The binder covered a patch of an alphaproteobacterial acyl-CoA thioesterase where β-strands meet loops, and where leucine, valine, proline and isoleucine side chains lie among several arginines. The binder itself was a helical miniprotein of 94 residues.

Target sequence: MSEYYEQPLPIRTYDIDFAGIVSNIVFIRWLEDLRLGLLDEAYPLIRALAEDIAPILLSTRISYRRPVTIADPLVGRMRVAGLTRVRWRLAAEFSVNGAVHAEAEQEGLFMRLSTRRPIAIPEPIRRWHSG

Starting binder: MIKLNIDASDFKSKEEAALFFDLAYDILYSDDPEEVEEAIKKARKLGNSKIVTEYAEALYKIRKENGLSPEDDNEDALDAMLQLLKILMKLQNQ

All structures and effects on binding were computed, and none was measured. Each round made replacements in the incumbent, the best binder up to that point.

## Round 1

F21T+Y29N+P70L altered binder Phe21, which lay against target Val86, Arg87, Leu109 and Pro118, and binder Tyr29 and Pro70, which both met target Arg117. Predicted affinity fell sharply, and the binder could not be placed reliably. Losing two aromatic rings probably removed much of the buried surface.

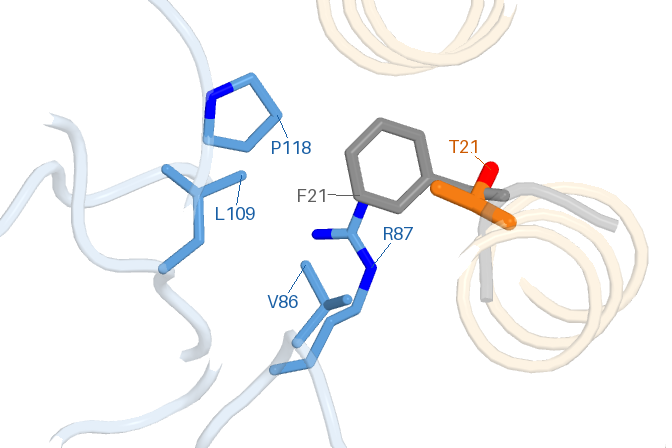
F21T beside target Val86, Arg87, Leu109 and Pro118, with the old side chain gray, the new one orange and target residues blue. Here and below, any dashes link polar atoms that lie close in one sampled model; the discussion ignores those that don't recur across predictions.

## Round 2

Y29Q+Q92K changed side chains resting on target Arg117 and Ser59, respectively. The variant ranked far worse. Binder Gln29 found no lasting partner, and Lys92 only grazed target Leu58. Lost ring packing or extra positive charge near an arginine-rich surface may have been responsible.

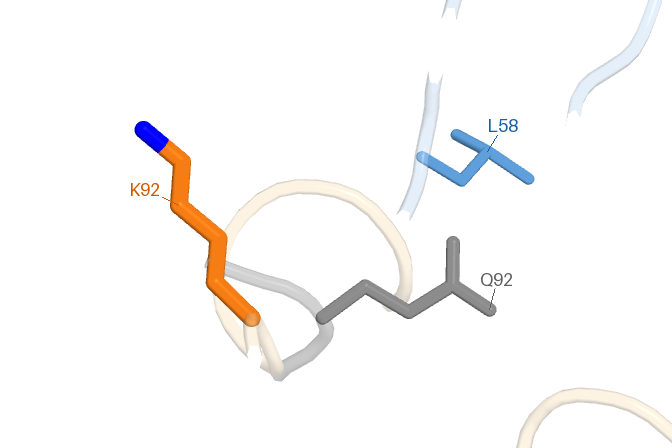
Q92K near target Leu58, with the old binder superposed on the new pose.

## Round 3

In A18D+L78E, acids replaced an alanine that brushed target Arg87 and a leucine lying against target Arg117. The pair was expected to hurt binding greatly. Binder Asp18 met Arg87 but approached target Glu107, suggesting repulsion, while Glu78 only skimmed target Thr115 and Arg117.

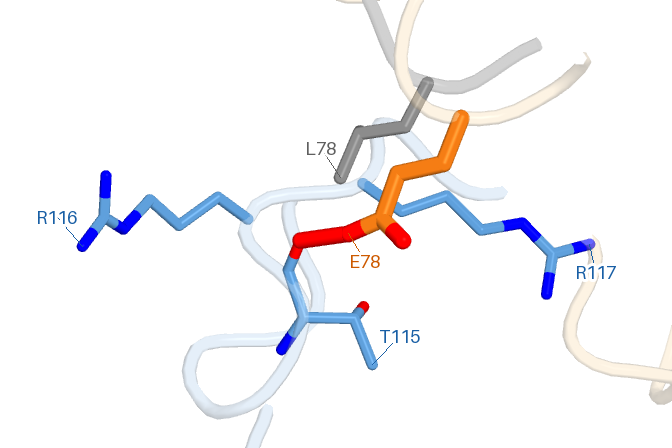
L78E beside target Thr115, Arg116 and Arg117.

## Round 4

K14Y+D26I+L78I replaced a lysine with no stable partner, an aspartate salt-bridged to target Arg85, and the leucine against target Arg117. Predicted affinity rose, and this became the incumbent. Binder Tyr14 hydrogen-bonded to target Glu107, while Ile26 and Ile78 kept the packing on Arg85 and Arg117. Binder Ala18, Met81 and Leu82 settled against target Arg87, Pro118 and Arg116, respectively. Together these gains apparently outweighed the lost salt bridge.

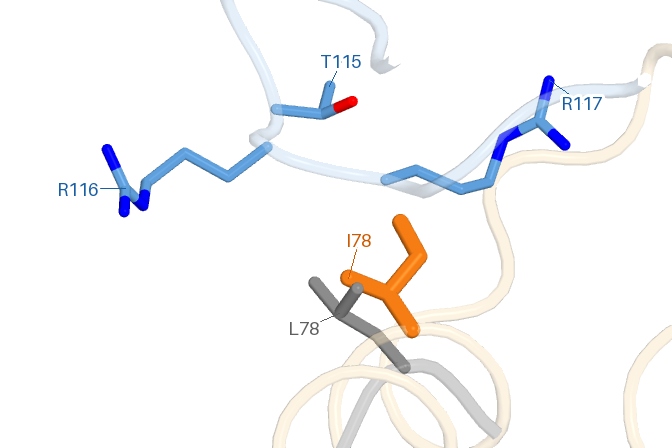
L78I beside target Thr115, Arg116 and Arg117.

## Round 5

D22A+L88F changed binder Asp22, hydrogen-bonded to target Thr84 and paired with Arg87, and binder Leu88, which grazed target Leu58. The design ranked far lower, with no dependable pose. Alanine can make neither polar interaction, a plausible cause, although the bulkier phenylalanine may also have interfered.

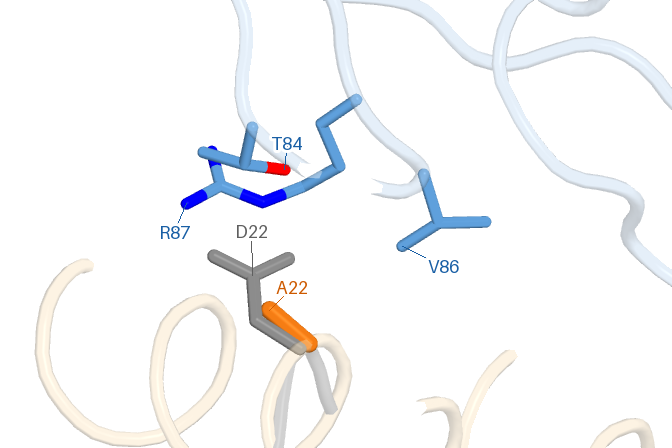
D22A superposed on the earlier pose, near target Thr84, Val86 and Arg87.

## Round 6

F21V+Y25I replaced the ring beside target Leu109 and Pro118, along with binder Tyr25, which contacted target Arg85, Val86, Ile119 and Ala120 and hydrogen-bonded to the Ala120 backbone. Predicted affinity fell steeply, and no clear binding mode emerged. Short, branched side chains probably could not fill the space the rings left.

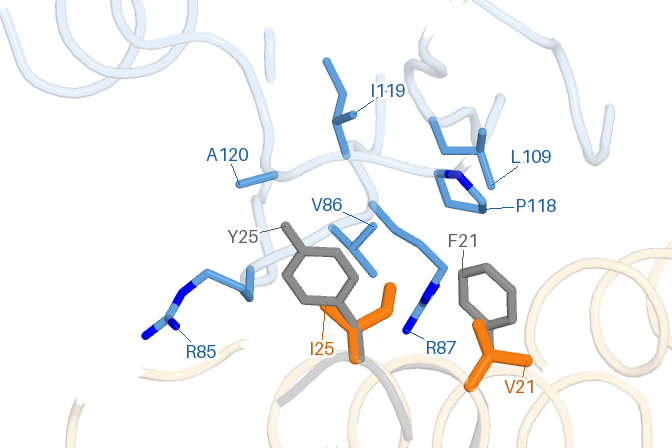
F21V+Y25I superposed on the earlier pose, near target Val86, Leu109, Pro118 and Ala120.

## Round 7

A18F+D22S altered two neighbours of target Arg87, the aspartate also bonding to target Thr84. The variant ranked far worse and its placement was uncertain. Serine cannot supply the salt bridge, and phenylalanine may have crowded the arginine.

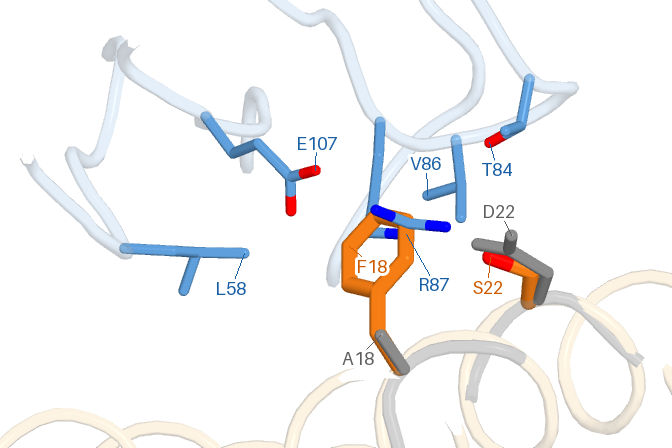
A18F+D22S superposed on the earlier pose, near target Thr84, Arg87 and Glu107.

## Round 8

I26F+Y29F changed residues leaning on target Arg85 and Arg117, respectively. Predicted affinity fell. Both phenylalanines kept those partners, and the backbone of binder Asp72 gained a hydrogen bond to Arg117, so the contacts did not explain the decline.

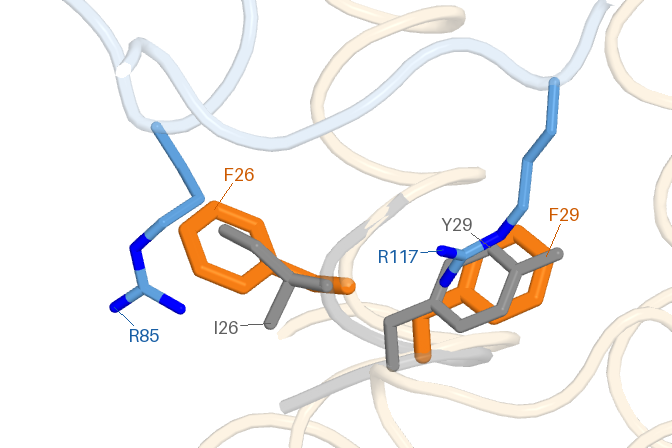
I26F+Y29F beside target Arg85 and Arg117.

## Round 9

Y14F+Y29A+L82H replaced the tyrosine bonded to target Glu107 and side chains against target Arg117 and Arg116. The combination ranked lower. Binder Phe14 lay on target Ser59, Ala29 lost contact, and His82 hydrogen-bonded to the target Arg116 backbone. That bond seemingly did not repay the missing hydroxyl and ring.

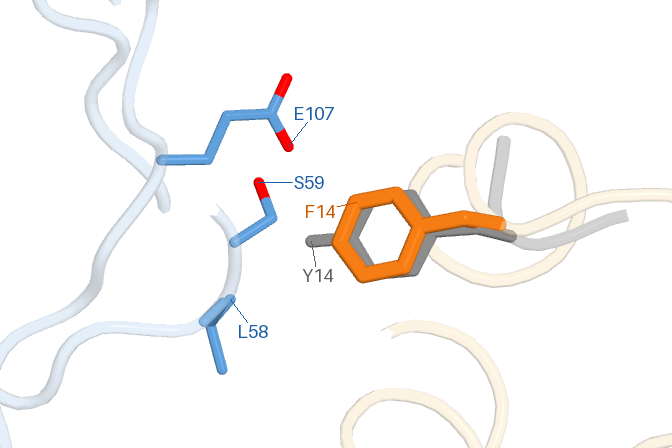
Y14F near target Leu58, Ser59 and Glu107.

## Round 10

F21A+D22Y+Y25T changed three first-helix residues that together gripped target Thr84 to Arg87 and Pro118 to Ala120. A large fall in predicted affinity followed. The binder sat differently, with Ala21 unengaged, Tyr22 on target Ile28 and Thr60, and Thr25 on target Leu57 and Leu58. The original trio had probably fixed its orientation.

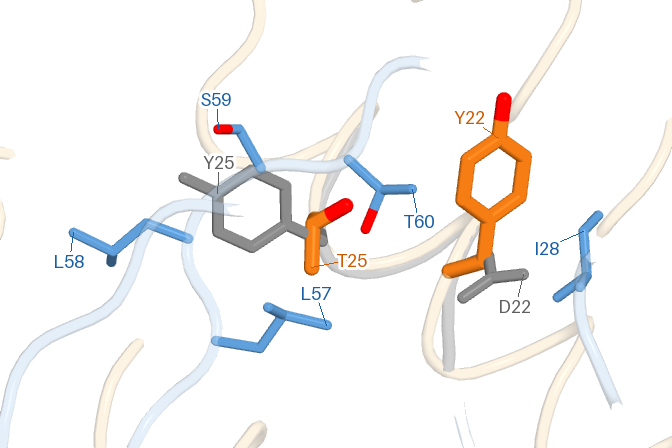
D22Y+Y25T near target Ile28, Leu57, Leu58 and Thr60, with the old binder superposed on the new pose.

## Round 11

Y29W+Q92A replaced the tyrosine against target Arg117 and a glutamine against target Leu58 and Ser59. The design ranked better and became the incumbent. Binder Trp29 kept Arg117 and Ala92 kept Ser59, while Asp73 gained a salt bridge to target Arg112 and Tyr14 added packing on target Glu107. The broad indole may suit arginine's flat, charged group, but neither replacement was tested alone.

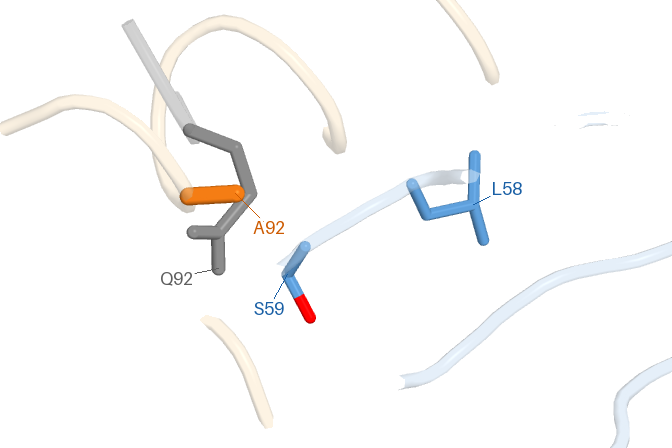
Q92A beside target Leu58 and Ser59.

## Round 12

F21W+E35D+L82V altered the ring among target Val86, Arg87, Leu109 and Pro118, a glutamate paired with target Arg85, and a leucine on target Arg116. It was expected to hurt binding. Binder Asp35 kept the salt bridge, but Trp21 lost Val86 and Val82 scarcely reached Arg116, suggesting a poorer fit despite new contacts nearby.

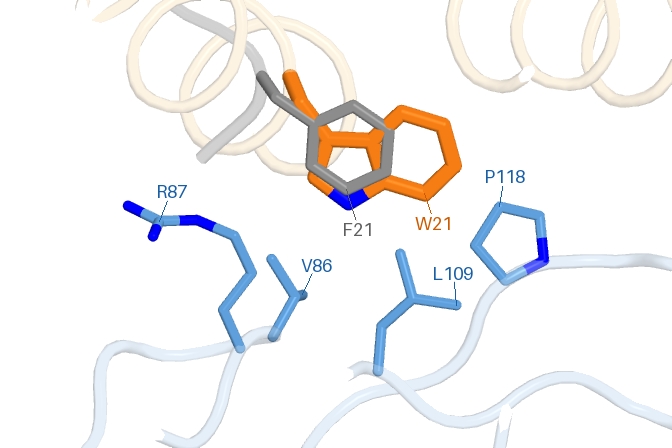
F21W among target Val86, Arg87, Leu109 and Pro118.

## Round 13

Y25M+E35L+P70F replaced the tyrosine bonded to target Ala120, the glutamate paired with target Arg85, and a proline whose backbone bonded to target Arg117. The variant ranked far lower. Binder Met25 touched target Val86, Pro118 and Ile119, while Leu35 and Phe70 were disengaged. All three polar links disappeared, as did binder Asp73's bridge to target Arg112, probably explaining the drop.

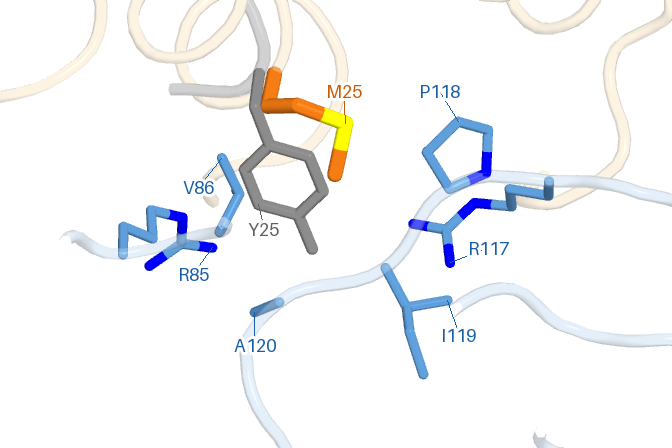
Y25M near target Val86, Pro118, Ile119 and Ala120.

## Round 14

N74D+L88I changed a loop asparagine without a regular partner and the leucine grazing target Leu58. Predicted affinity was essentially unchanged, and the incumbent stayed. Binder Asp74 remained free and Ile88 settled against Leu58. Binder Tyr14 gained a hydrogen bond to target Ser59 while Phe21 lost target Arg87, shifts that may have cancelled.

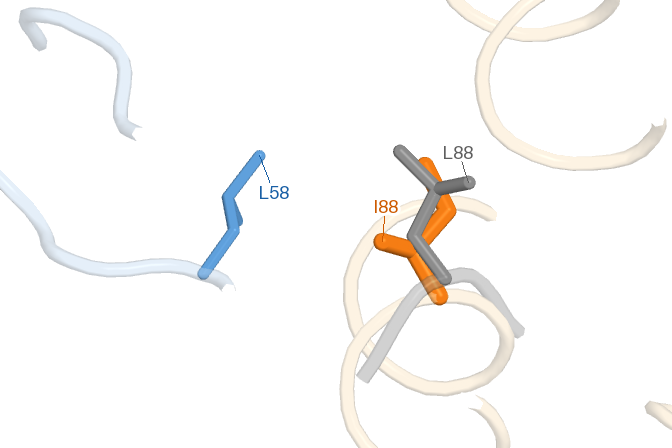
L88I beside target Leu58.

## Round 15

Y25I+M81I put isoleucines in place of the tyrosine spanning target Arg85, Val86, Ile119 and Ala120 and a methionine on target Pro118. The design ranked far worse. Both isoleucines touched Pro118, but binder Ile25 kept only Val86 among its former partners. The lost reach and hydrogen bond were likely causes.

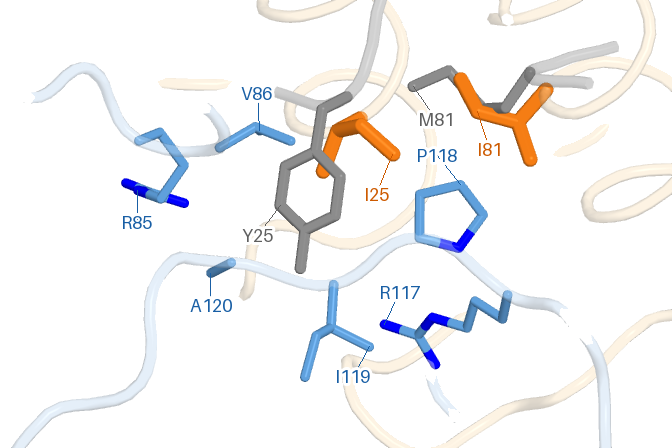
Y25I+M81I near target Val86, Pro118, Ile119 and Ala120.

## Round 16

Y25F+D72E+L85E altered the tyrosine bonded to target Ala120, an aspartate brushing target Arg117, and a leucine on target Leu58. Predicted affinity fell greatly, leaving no trustworthy pose. Removing the hydroxyl, or putting a charge against nonpolar Leu58, could each have contributed.

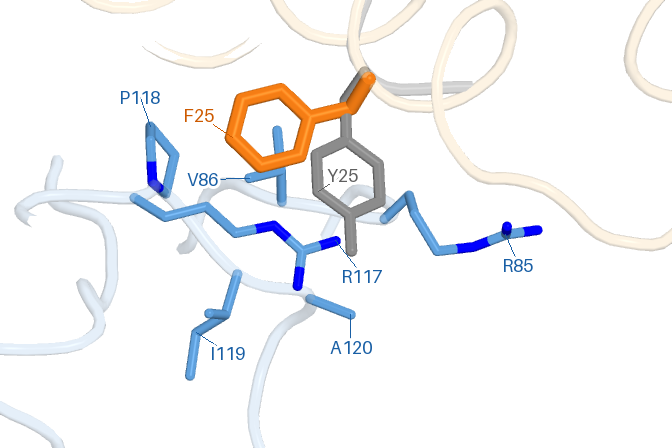
Y25F superposed on the earlier pose, near target Arg85, Val86, Ile119 and Ala120.

## Round 17

A18I+D72F+D73K replaced the alanine on target Arg87, the aspartate brushing target Arg117, and binder Asp73, which bridged target Arg112 and Arg117 and touched Thr115. The result ranked far lower. Binder Ile18 still met Arg87, but Phe72 and Lys73 had no stable partners. Reversing the charge beside two arginines probably turned attraction into repulsion.

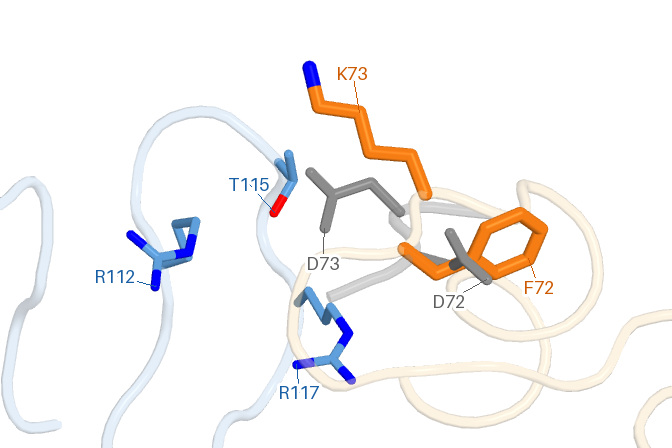
D72F+D73K near target Arg112, Thr115 and Arg117.

## The final design

The best design carried K14Y+D26I+L78I from round 4 and Y29W+Q92A from round 11. It ranked far better than the start, with a confidently predicted interface.

Final binder: MIKLNIDASDFKSYEEAALFFDLAYIILWSDDPEEVEEAIKKARKLGNSKIVTEYAEALYKIRKENGLSPEDDNEDAIDAMLQLLKILMKLANQ

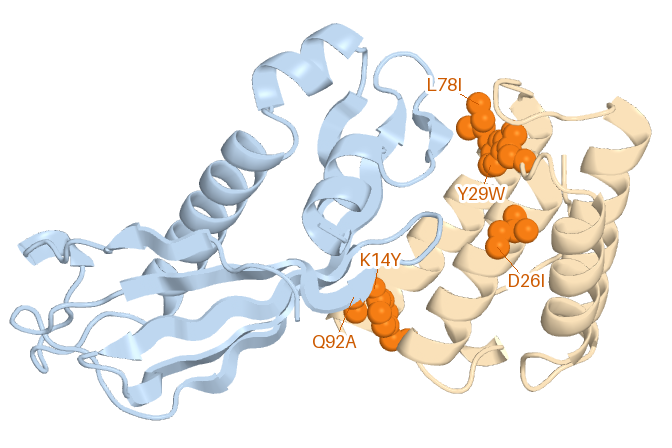
The final complex, with the target pale blue, the binder pale orange and side chains differing from the start as orange spheres.

Because replacements always came in groups, preferences at single positions remained inferences. The predictions favored a core on the binder's first helix: Phe21 for the nonpolar patch of target Val86, Leu109 and Pro118, acidic Asp22 for target Thr84 and Arg87, and Tyr25, with both ring and hydroxyl, reaching target Ala120.

Around that core, they favored binder Tyr14 toward target Glu107, a small residue at binder position 18, and Trp29 against target Arg117. The target's arginines were served by both charge and packing, from binder Glu35, Glu71 and Asp73 and from nonpolar Ile78 and Leu82. Binder Met81 and Leu85 covered target Pro118 and Leu58. The predictions disfavored combinations that resized the core rings, removed the acids at binder positions 22 or 73, or placed acids beside target Glu107 or Leu58.